Refining a minibinder against a DUF4440 protein

The starting design was an 84-residue helical minibinder that lay against its target, a DUF4440 domain-containing protein from Enterobacterales, mainly through its fifth helix. All structures and changes in binding described here were predicted, not measured.

Target sequence: MNDDIAALLALEQRRQQALIRADVPALRALLAEDLTHIHSTGLVHTKAQFIQHIQTMGGFADISRAEPEVQVYGDIALLTGPTRNTVRLLDSGQEAVREGFSTLIARRTATGWEILLSQLTPFKQRRKA

Starting binder: GLDELAERFYRVVHEGSAAEKRELLREVRRRVASGELSLRDLAYLFLYSETGSPAEARAMVEEASEVDLNEYAHQQIFELAAAQ

Folding the sequences together gives this model.
Amino acid sequence: MNDDIAALLALEQRRQQALIRADVPALRALLAEDLTHIHSTGLVHTKAQFIQHIQTMGGFADISRAEPEVQVYGDIALLTGPTRNTVRLLDSGQEAVREGFSTLIARRTATGWEILLSQLTPFKQRRKA
Amino acid sequence: GLDELAERFYRVVHEGSAAEKRELLREVRRRVASGELSLRDLAYLFLYSETGSPAEARAMVEEASEVDLNEYAHQQIFELAAAQ
Repeated sequence: MNDDIAALLALEQRRQQALIRADVPALRALLAEDLTHIHSTGLVHTKAQFIQHIQTMGGFADISRAEPEVQVYGDIALLTGPTRNTVRLLDSGQEAVREGFSTLIARRTATGWEILLSQLTPFKQRRKA
Repeated sequence: GLDELAERFYRVVHEGSAAEKRELLREVRRRVASGELSLRDLAYLFLYSETGSPAEARAMVEEASEVDLNEYAHQQIFELAAAQ
């Protein structure tokens, strides 16, 4: 078993929990200082901006996904696959689900791995009545 | 109405002072809390500010899922708040 793959899968689990809990110390530890976060709207956040955004929205209500595919290329890794993210709507507080394809780029550090880039490409959703 | 608010939002986001942005943010939050502004209204404000086109902004709101509308609405809030 490749120790890198196990470490990257553990990093993804920590990322999901930190996003759900709006856990700022955990986010600071797992995100690269030079993070690029690309929102589904195309807006790009730095690490500081993204953490502020998570604090303001209060985190995701849920993140549910199968184990992502992991591809390691030296000091860079890709974690890819579908995800089902649940958010709370700003006006009503009701929950809504976003499904899409998640792309993460991780970079090797002295002690493990950190997220360098994150992006969600939304799937086309069925029109709601 | 909403078009007047959208024109004000556009001007404040692109040309407004920090104080004007804070004032508008407070007003928008009050109207959301009271139910005067819906998620669709907030998304429209943001999309109008991005496109400069009422027709394009309305079309984008019409096609958007609730999650898309929510993301647009959060960006609207972020733009006013980021002026600190």

Binder V67 rested on target strand residues V87, A96, V97 and R98, and binder D68 formed a salt bridge with that arginine. Further along the helix, E71 hydrogen-bonded to target S40, while H74, Q75 and F78 met target M57, L43 and Q49, respectively. Binder L39 and N70 held the target loop around L90 and D91. Each mutant carried replacements in the binder and was compared with the working design, the best one up to that point.

The first mutant, L42F/E62R/E71M, was disfavored by the calculation. Binder F42 leaned more fully on target L90, and R62 stayed clear of the interface. M71 lay against target H39, T41 and L43 but gave up the hydrogen bond to S40, so added nonpolar contact may not have repaid a lost polar one.

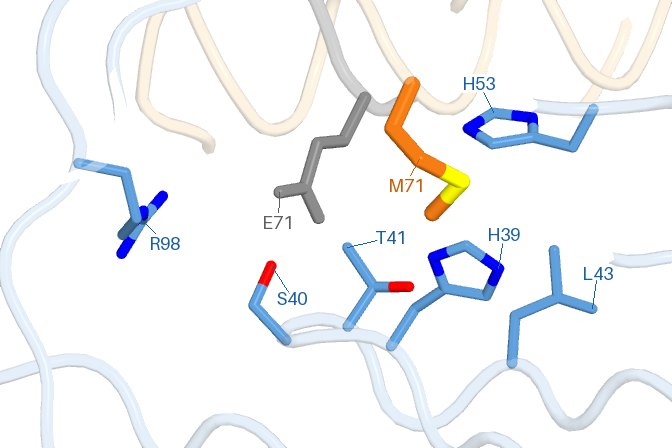
E71M near target H39, S40, T41 and L43, with the old side chain gray, the new one orange and target residues blue. The close-ups each come from a single predicted structure, whose polar contacts are dashed; only those that persist from model to model count as bonds in the text.

With Y72N/F78W, predicted affinity decreased sharply. The model could not place this mutant reliably, leaving its contacts unknown. Removing the ring that covered target T41 and enlarging the one beside target Q49 were both possible causes.

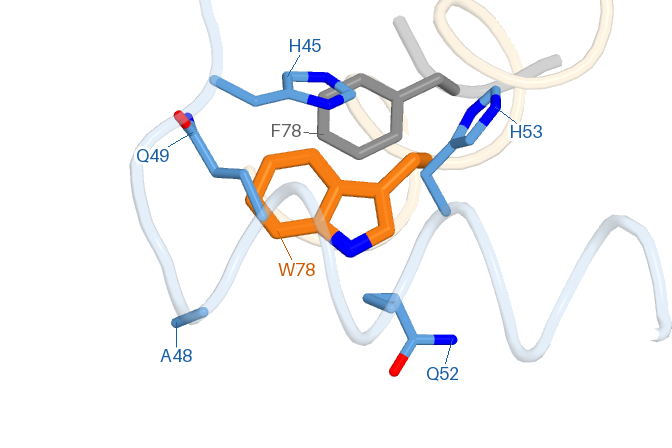
F78W near target Q49, Q52 and H53.

N70F/F78H was expected to hurt badly, and its position on the target was also uncertain. Binder N70 had hydrogen-bonded to the backbone of target L90, which a phenylalanine side chain cannot do, though the effect of H78 could not be separated out.

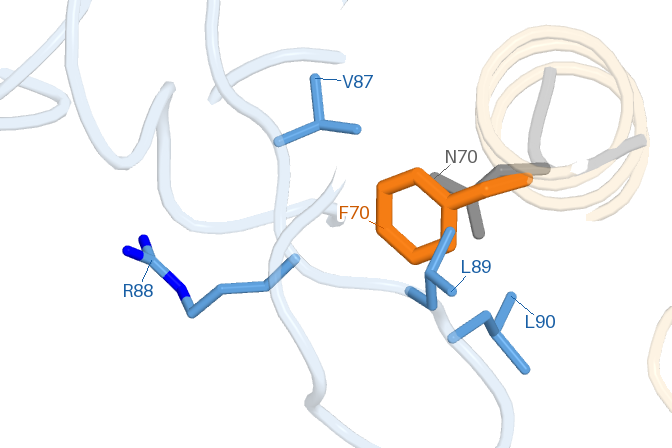
N70F, overlaid on the earlier design's pose, near target L89 and L90.

The calculation strongly disfavored L39F/E63T/E66D and found no dependable binding mode. Binder L39 and E66 had both touched target L89, whereas E63 had no lasting contact. A bulkier ring and a shorter acid may have fitted that loop poorly.

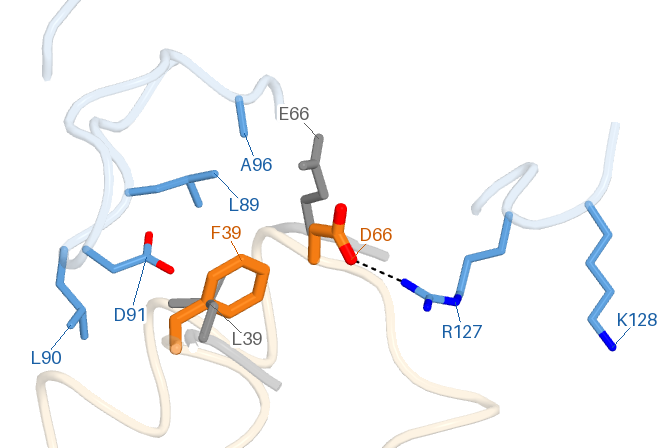
L39F and E66D near target L89, L90 and D91.

E71R/H74T was predicted to be very harmful, with no trustworthy complex to inspect. It reversed the charge beside target S40 and took away the ring lying on target M57 and L90, and either loss could have mattered.

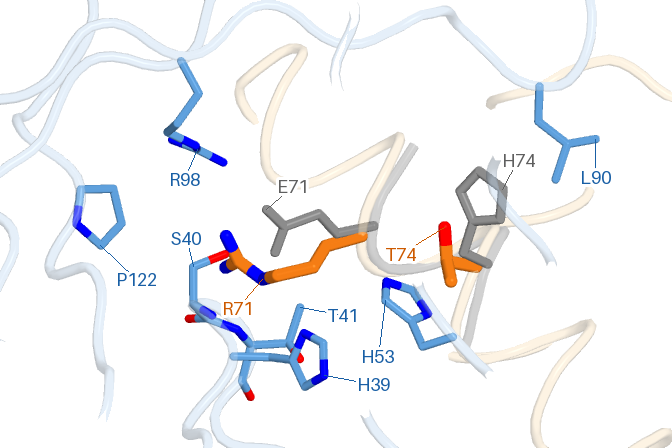
H74T and E71R, overlaid on the earlier design's pose, near target S40, T41, H53 and L90.

The modelled interaction got weaker with E66W/Q75K. Binder W66 kept the contact with target L89 and reached A129, while K75 extended beyond target L43 to H39 and H45. The wider contacts did not explain the decline, although a positive charge may sit poorly among histidines.

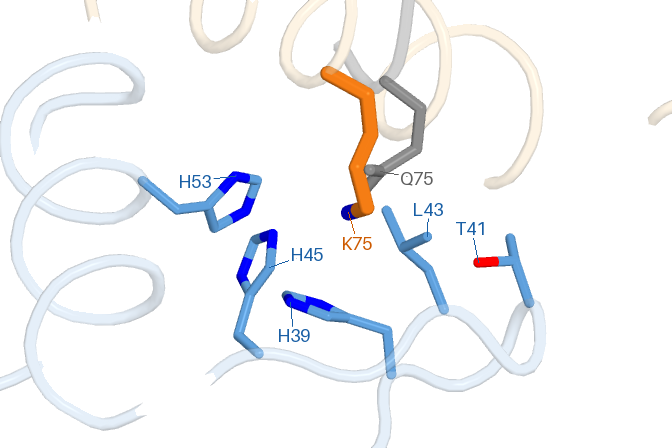
Q75K near target H39, L43 and H45.

For S65D/H74Y, predicted affinity increased. Binder S65 had only grazed target R98, but aspartate formed a salt bridge with it. The larger ring of Y74 retained target M57 and L90 and added T56. Binder D68 also gained a hydrogen bond to target S40 and binder I77 met target L90, while V67 lost target V87. Either replacement could have driven the gain, and both entered the working design.

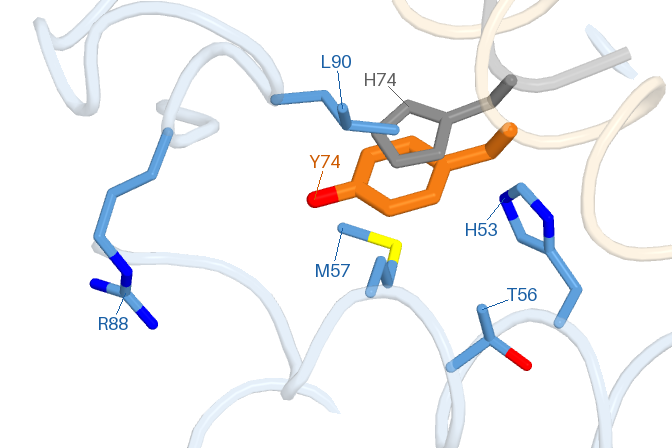
H74Y near target T56, M57 and L90.

Q75F/F78D was favored by the calculation. Binder Q75 had been hydrogen-bonding to target H45 and H53, and phenylalanine instead settled against those histidines, H39 and L43, a plausible fit of ring against rings. At binder position 78, aspartate exchanged contact with target Q49 for hydrogen bonds to Q52, H53 and T56, suggesting that this polar stretch of target helix suited a small hydrogen-bond acceptor. Binder I77 left target L90. The pair was carried forward.

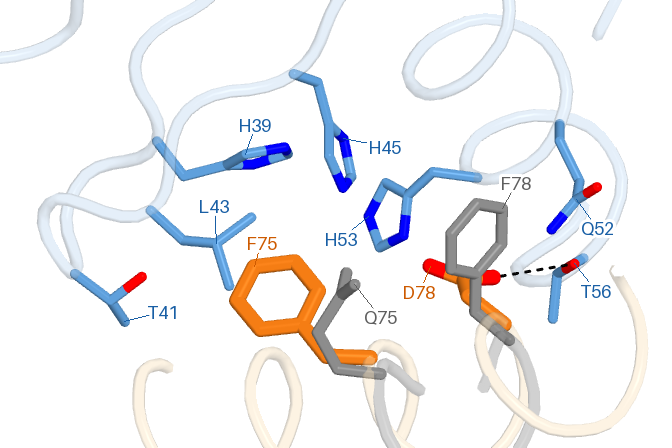
Q75F and F78D near target H39, L43, H45, Q52, H53 and T56.

Predicted affinity fell steeply with V67W/E71S/F75Q, for which no arrangement was convincing. Tryptophan may have crowded target A96 and R98, serine may have been too short to reach target S40 and T41, and glutamine removed the newly acquired ring.

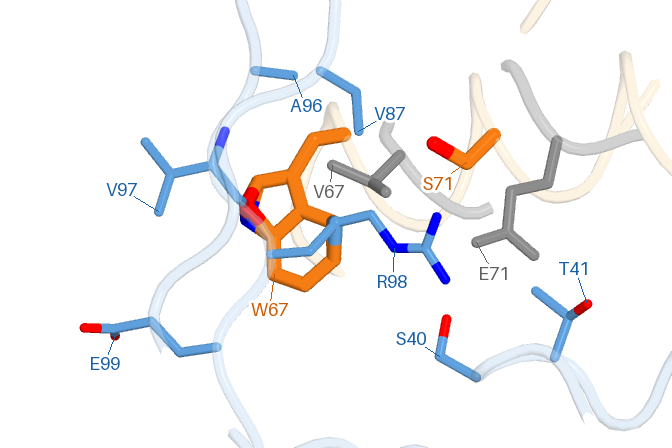
V67W and E71S near target S40, T41, A96 and R98.

D65A/E66M/E71D was expected to help. The shorter acid at binder position 71 switched its hydrogen bonds from target S40 and T41 to H39 and H53, and binder V67 regained target V97. A65 surrendered the salt bridge to target R98, so that bridge appeared dispensable, and M66 only brushed target L89. The histidine bonds were a plausible source of the gain, though no mutant isolated them. This became the working design.

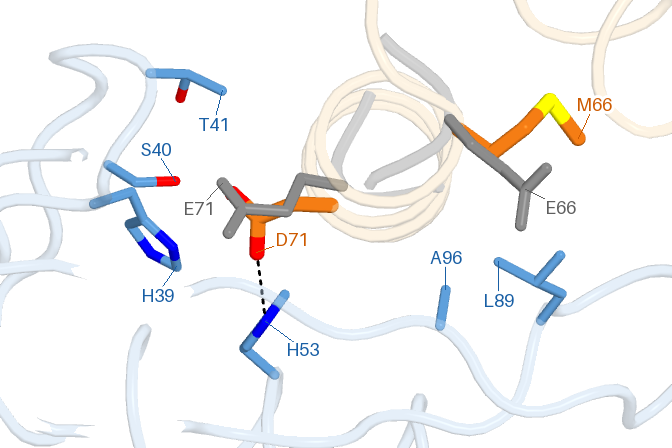
E71D and E66M near target H39, S40, T41, H53 and L89.

L39H/D71Y/D78Q was predicted to do serious harm and yielded no reliable placement. It altered the binder leucine beside target D91 and removed the short acids bonded to target H39, H53 and T56, whose geometry larger side chains might not reproduce.

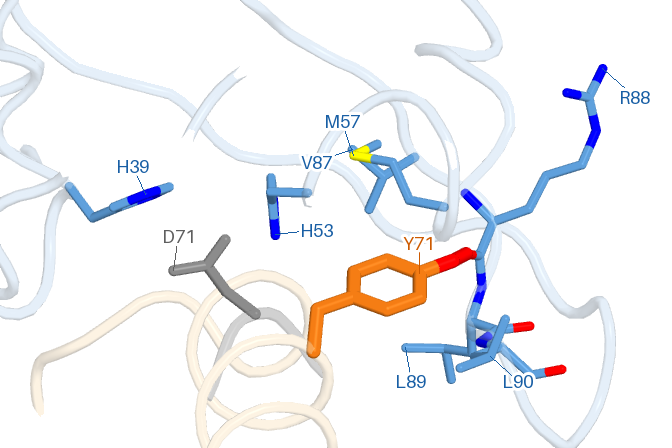
D71Y near target H39, H53 and M57.

The modelled interaction became much weaker with A73L/Y74M, and the binder's location was unresolved. Leucine added bulk where alanine had just skimmed target L90, and flexible methionine may have been a poor substitute for the flat ring over target T56, M57 and L90.

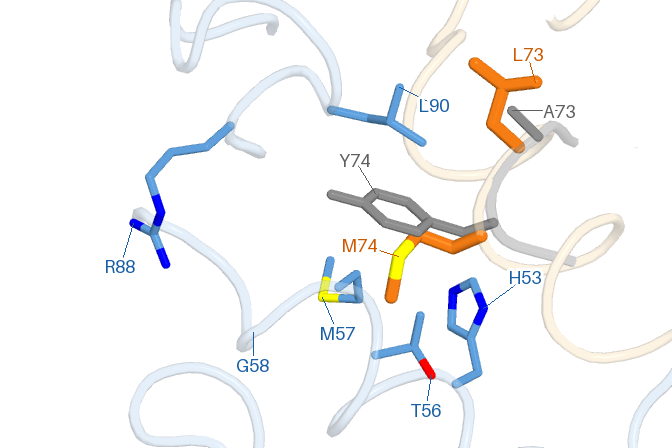
Y74M and A73L, overlaid on the earlier design's pose, near target T56, M57 and L90.

P54A/Y74H/D78F was strongly disfavored. Binder position 54 remained outside the interface, and H74 touched the same target residues as tyrosine had. F78, however, lost the hydrogen bond to target T56 and rested on Q52, while binder D71 lost its bond to target H53 and its close fit against H39. Disruption of this polar network was a likely contributor.

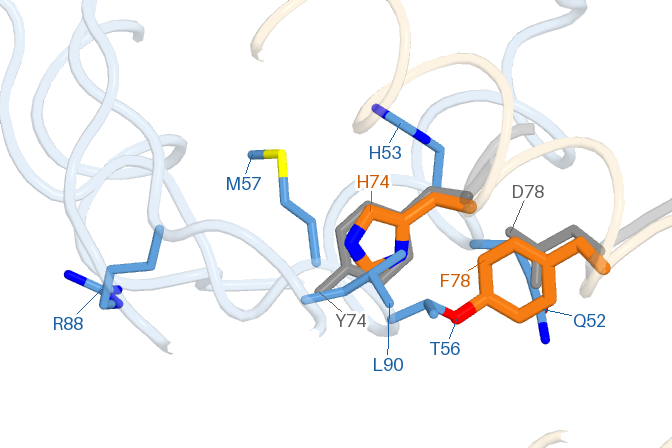
Y74H and D78F near target Q52, H53, T56 and M57.

V67Y/N70Y/F75Y was expected to hurt greatly. With no credible complex, the cause was open: the tyrosines added bulk against the target strand at A96, displaced the amide bonded to the target L90 backbone, and brought a hydroxyl toward target L43 and H45.

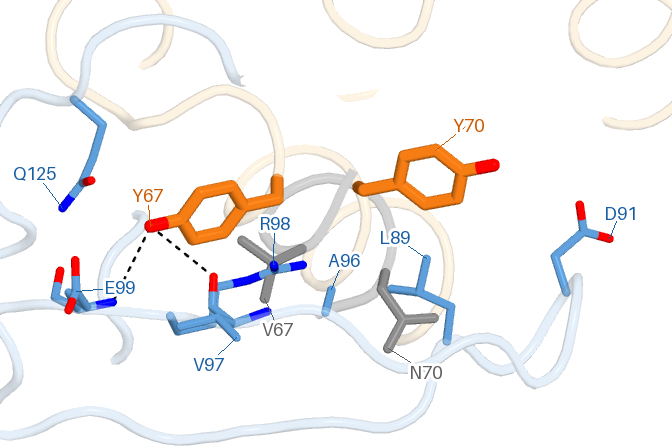
V67Y and N70Y near target L89, A96, V97 and R98.

A large decrease in predicted affinity followed L37R/A73V. These positions made only glancing contact with target D91 and L90, before and after, so local contacts did not account for it. Elsewhere, binder L42 lost target L90, V67 lost target V97, and D71 lost its hydrogen bond to target H39, hinting at a shift in how the binder sat.

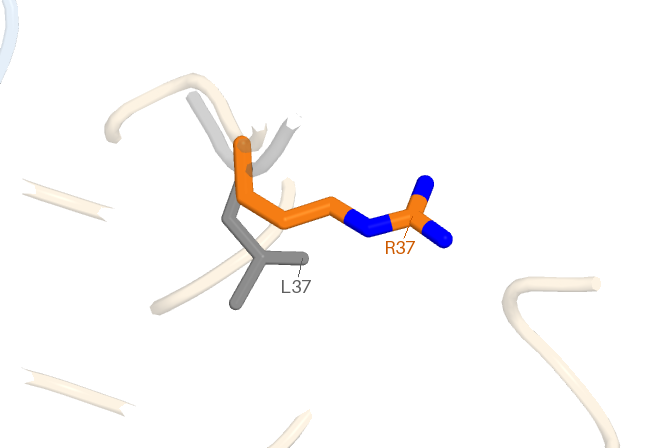
L37R, with no target residue close enough to be drawn.

E15R/D68E was predicted to be harmful. Binder position 15 made no lasting contact in either form. E68 preserved the salt bridge to target R98 but lost S40 and T41, and binder D71 came away from target H39 and H53. Charge alone seemed insufficient here, as one extra methylene may have upset the surrounding hydrogen bonds.

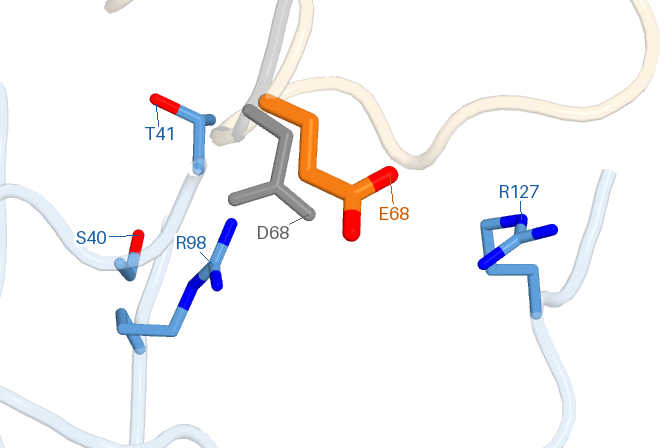
D68E near target S40, T41 and R98.

The calculation weighed heavily against M66I/N70S/D78G and could not settle on a bound position. Beside the change near target L89, serine may have fallen short of the target L90 backbone, while glycine removed the side chain bonded to target T56 and could have loosened the helix.

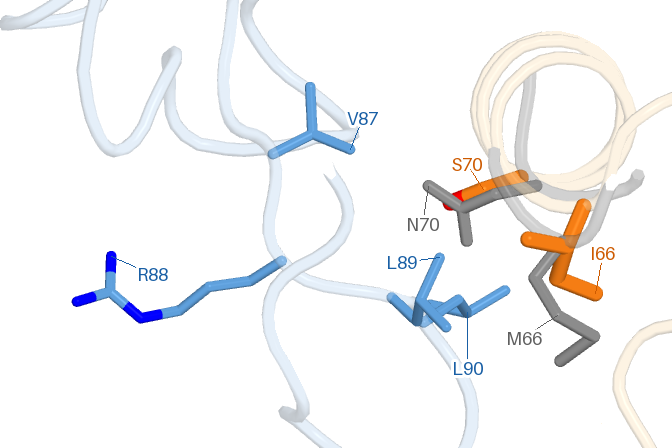
N70S and M66I near target L89 and L90.

The best design overall was therefore the one reached with D65A/E66M/E71D. It differed from the start by S65A/E66M/E71D/H74Y/Q75F/F78D, had a confidently modelled interface, and was predicted to bind far more strongly.

Final binder: GLDELAERFYRVVHEGSAAEKRELLREVRRRVASGELSLRDLAYLFLYSETGSPAEARAMVEEAAMVDLNDYAYFQIDELAAAQ

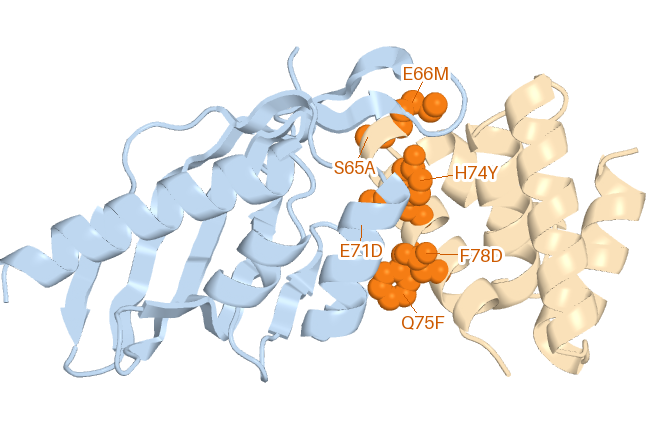
The whole final complex, with the target pale blue, the binder pale orange and side chains that differ from the start as orange spheres.

For this target, the predictions favored a binder helix combining short polar side chains with well-placed rings. Aspartates were preferred at binder position 68 for target S40 and R98, at 71 for target H39 and H53, and at 78 for target T56. Tyrosine at 74 covered target T56, M57 and L90, and phenylalanine at 75 filled the patch of target H39, L43 and H45. A compact valine at 67 suited the target strand from A96 to R98, while asparagine at 70 bonded to the target L90 backbone, with binder V32, L39 and L42 supporting that loop.

The calculations argued against bulky rings at binder positions 67 and 70, longer side chains in place of the aspartates, positive charge at 71 or 75, and losing the ring at 74. Since every mutant combined replacements, these preferences were inferences from groups of changes.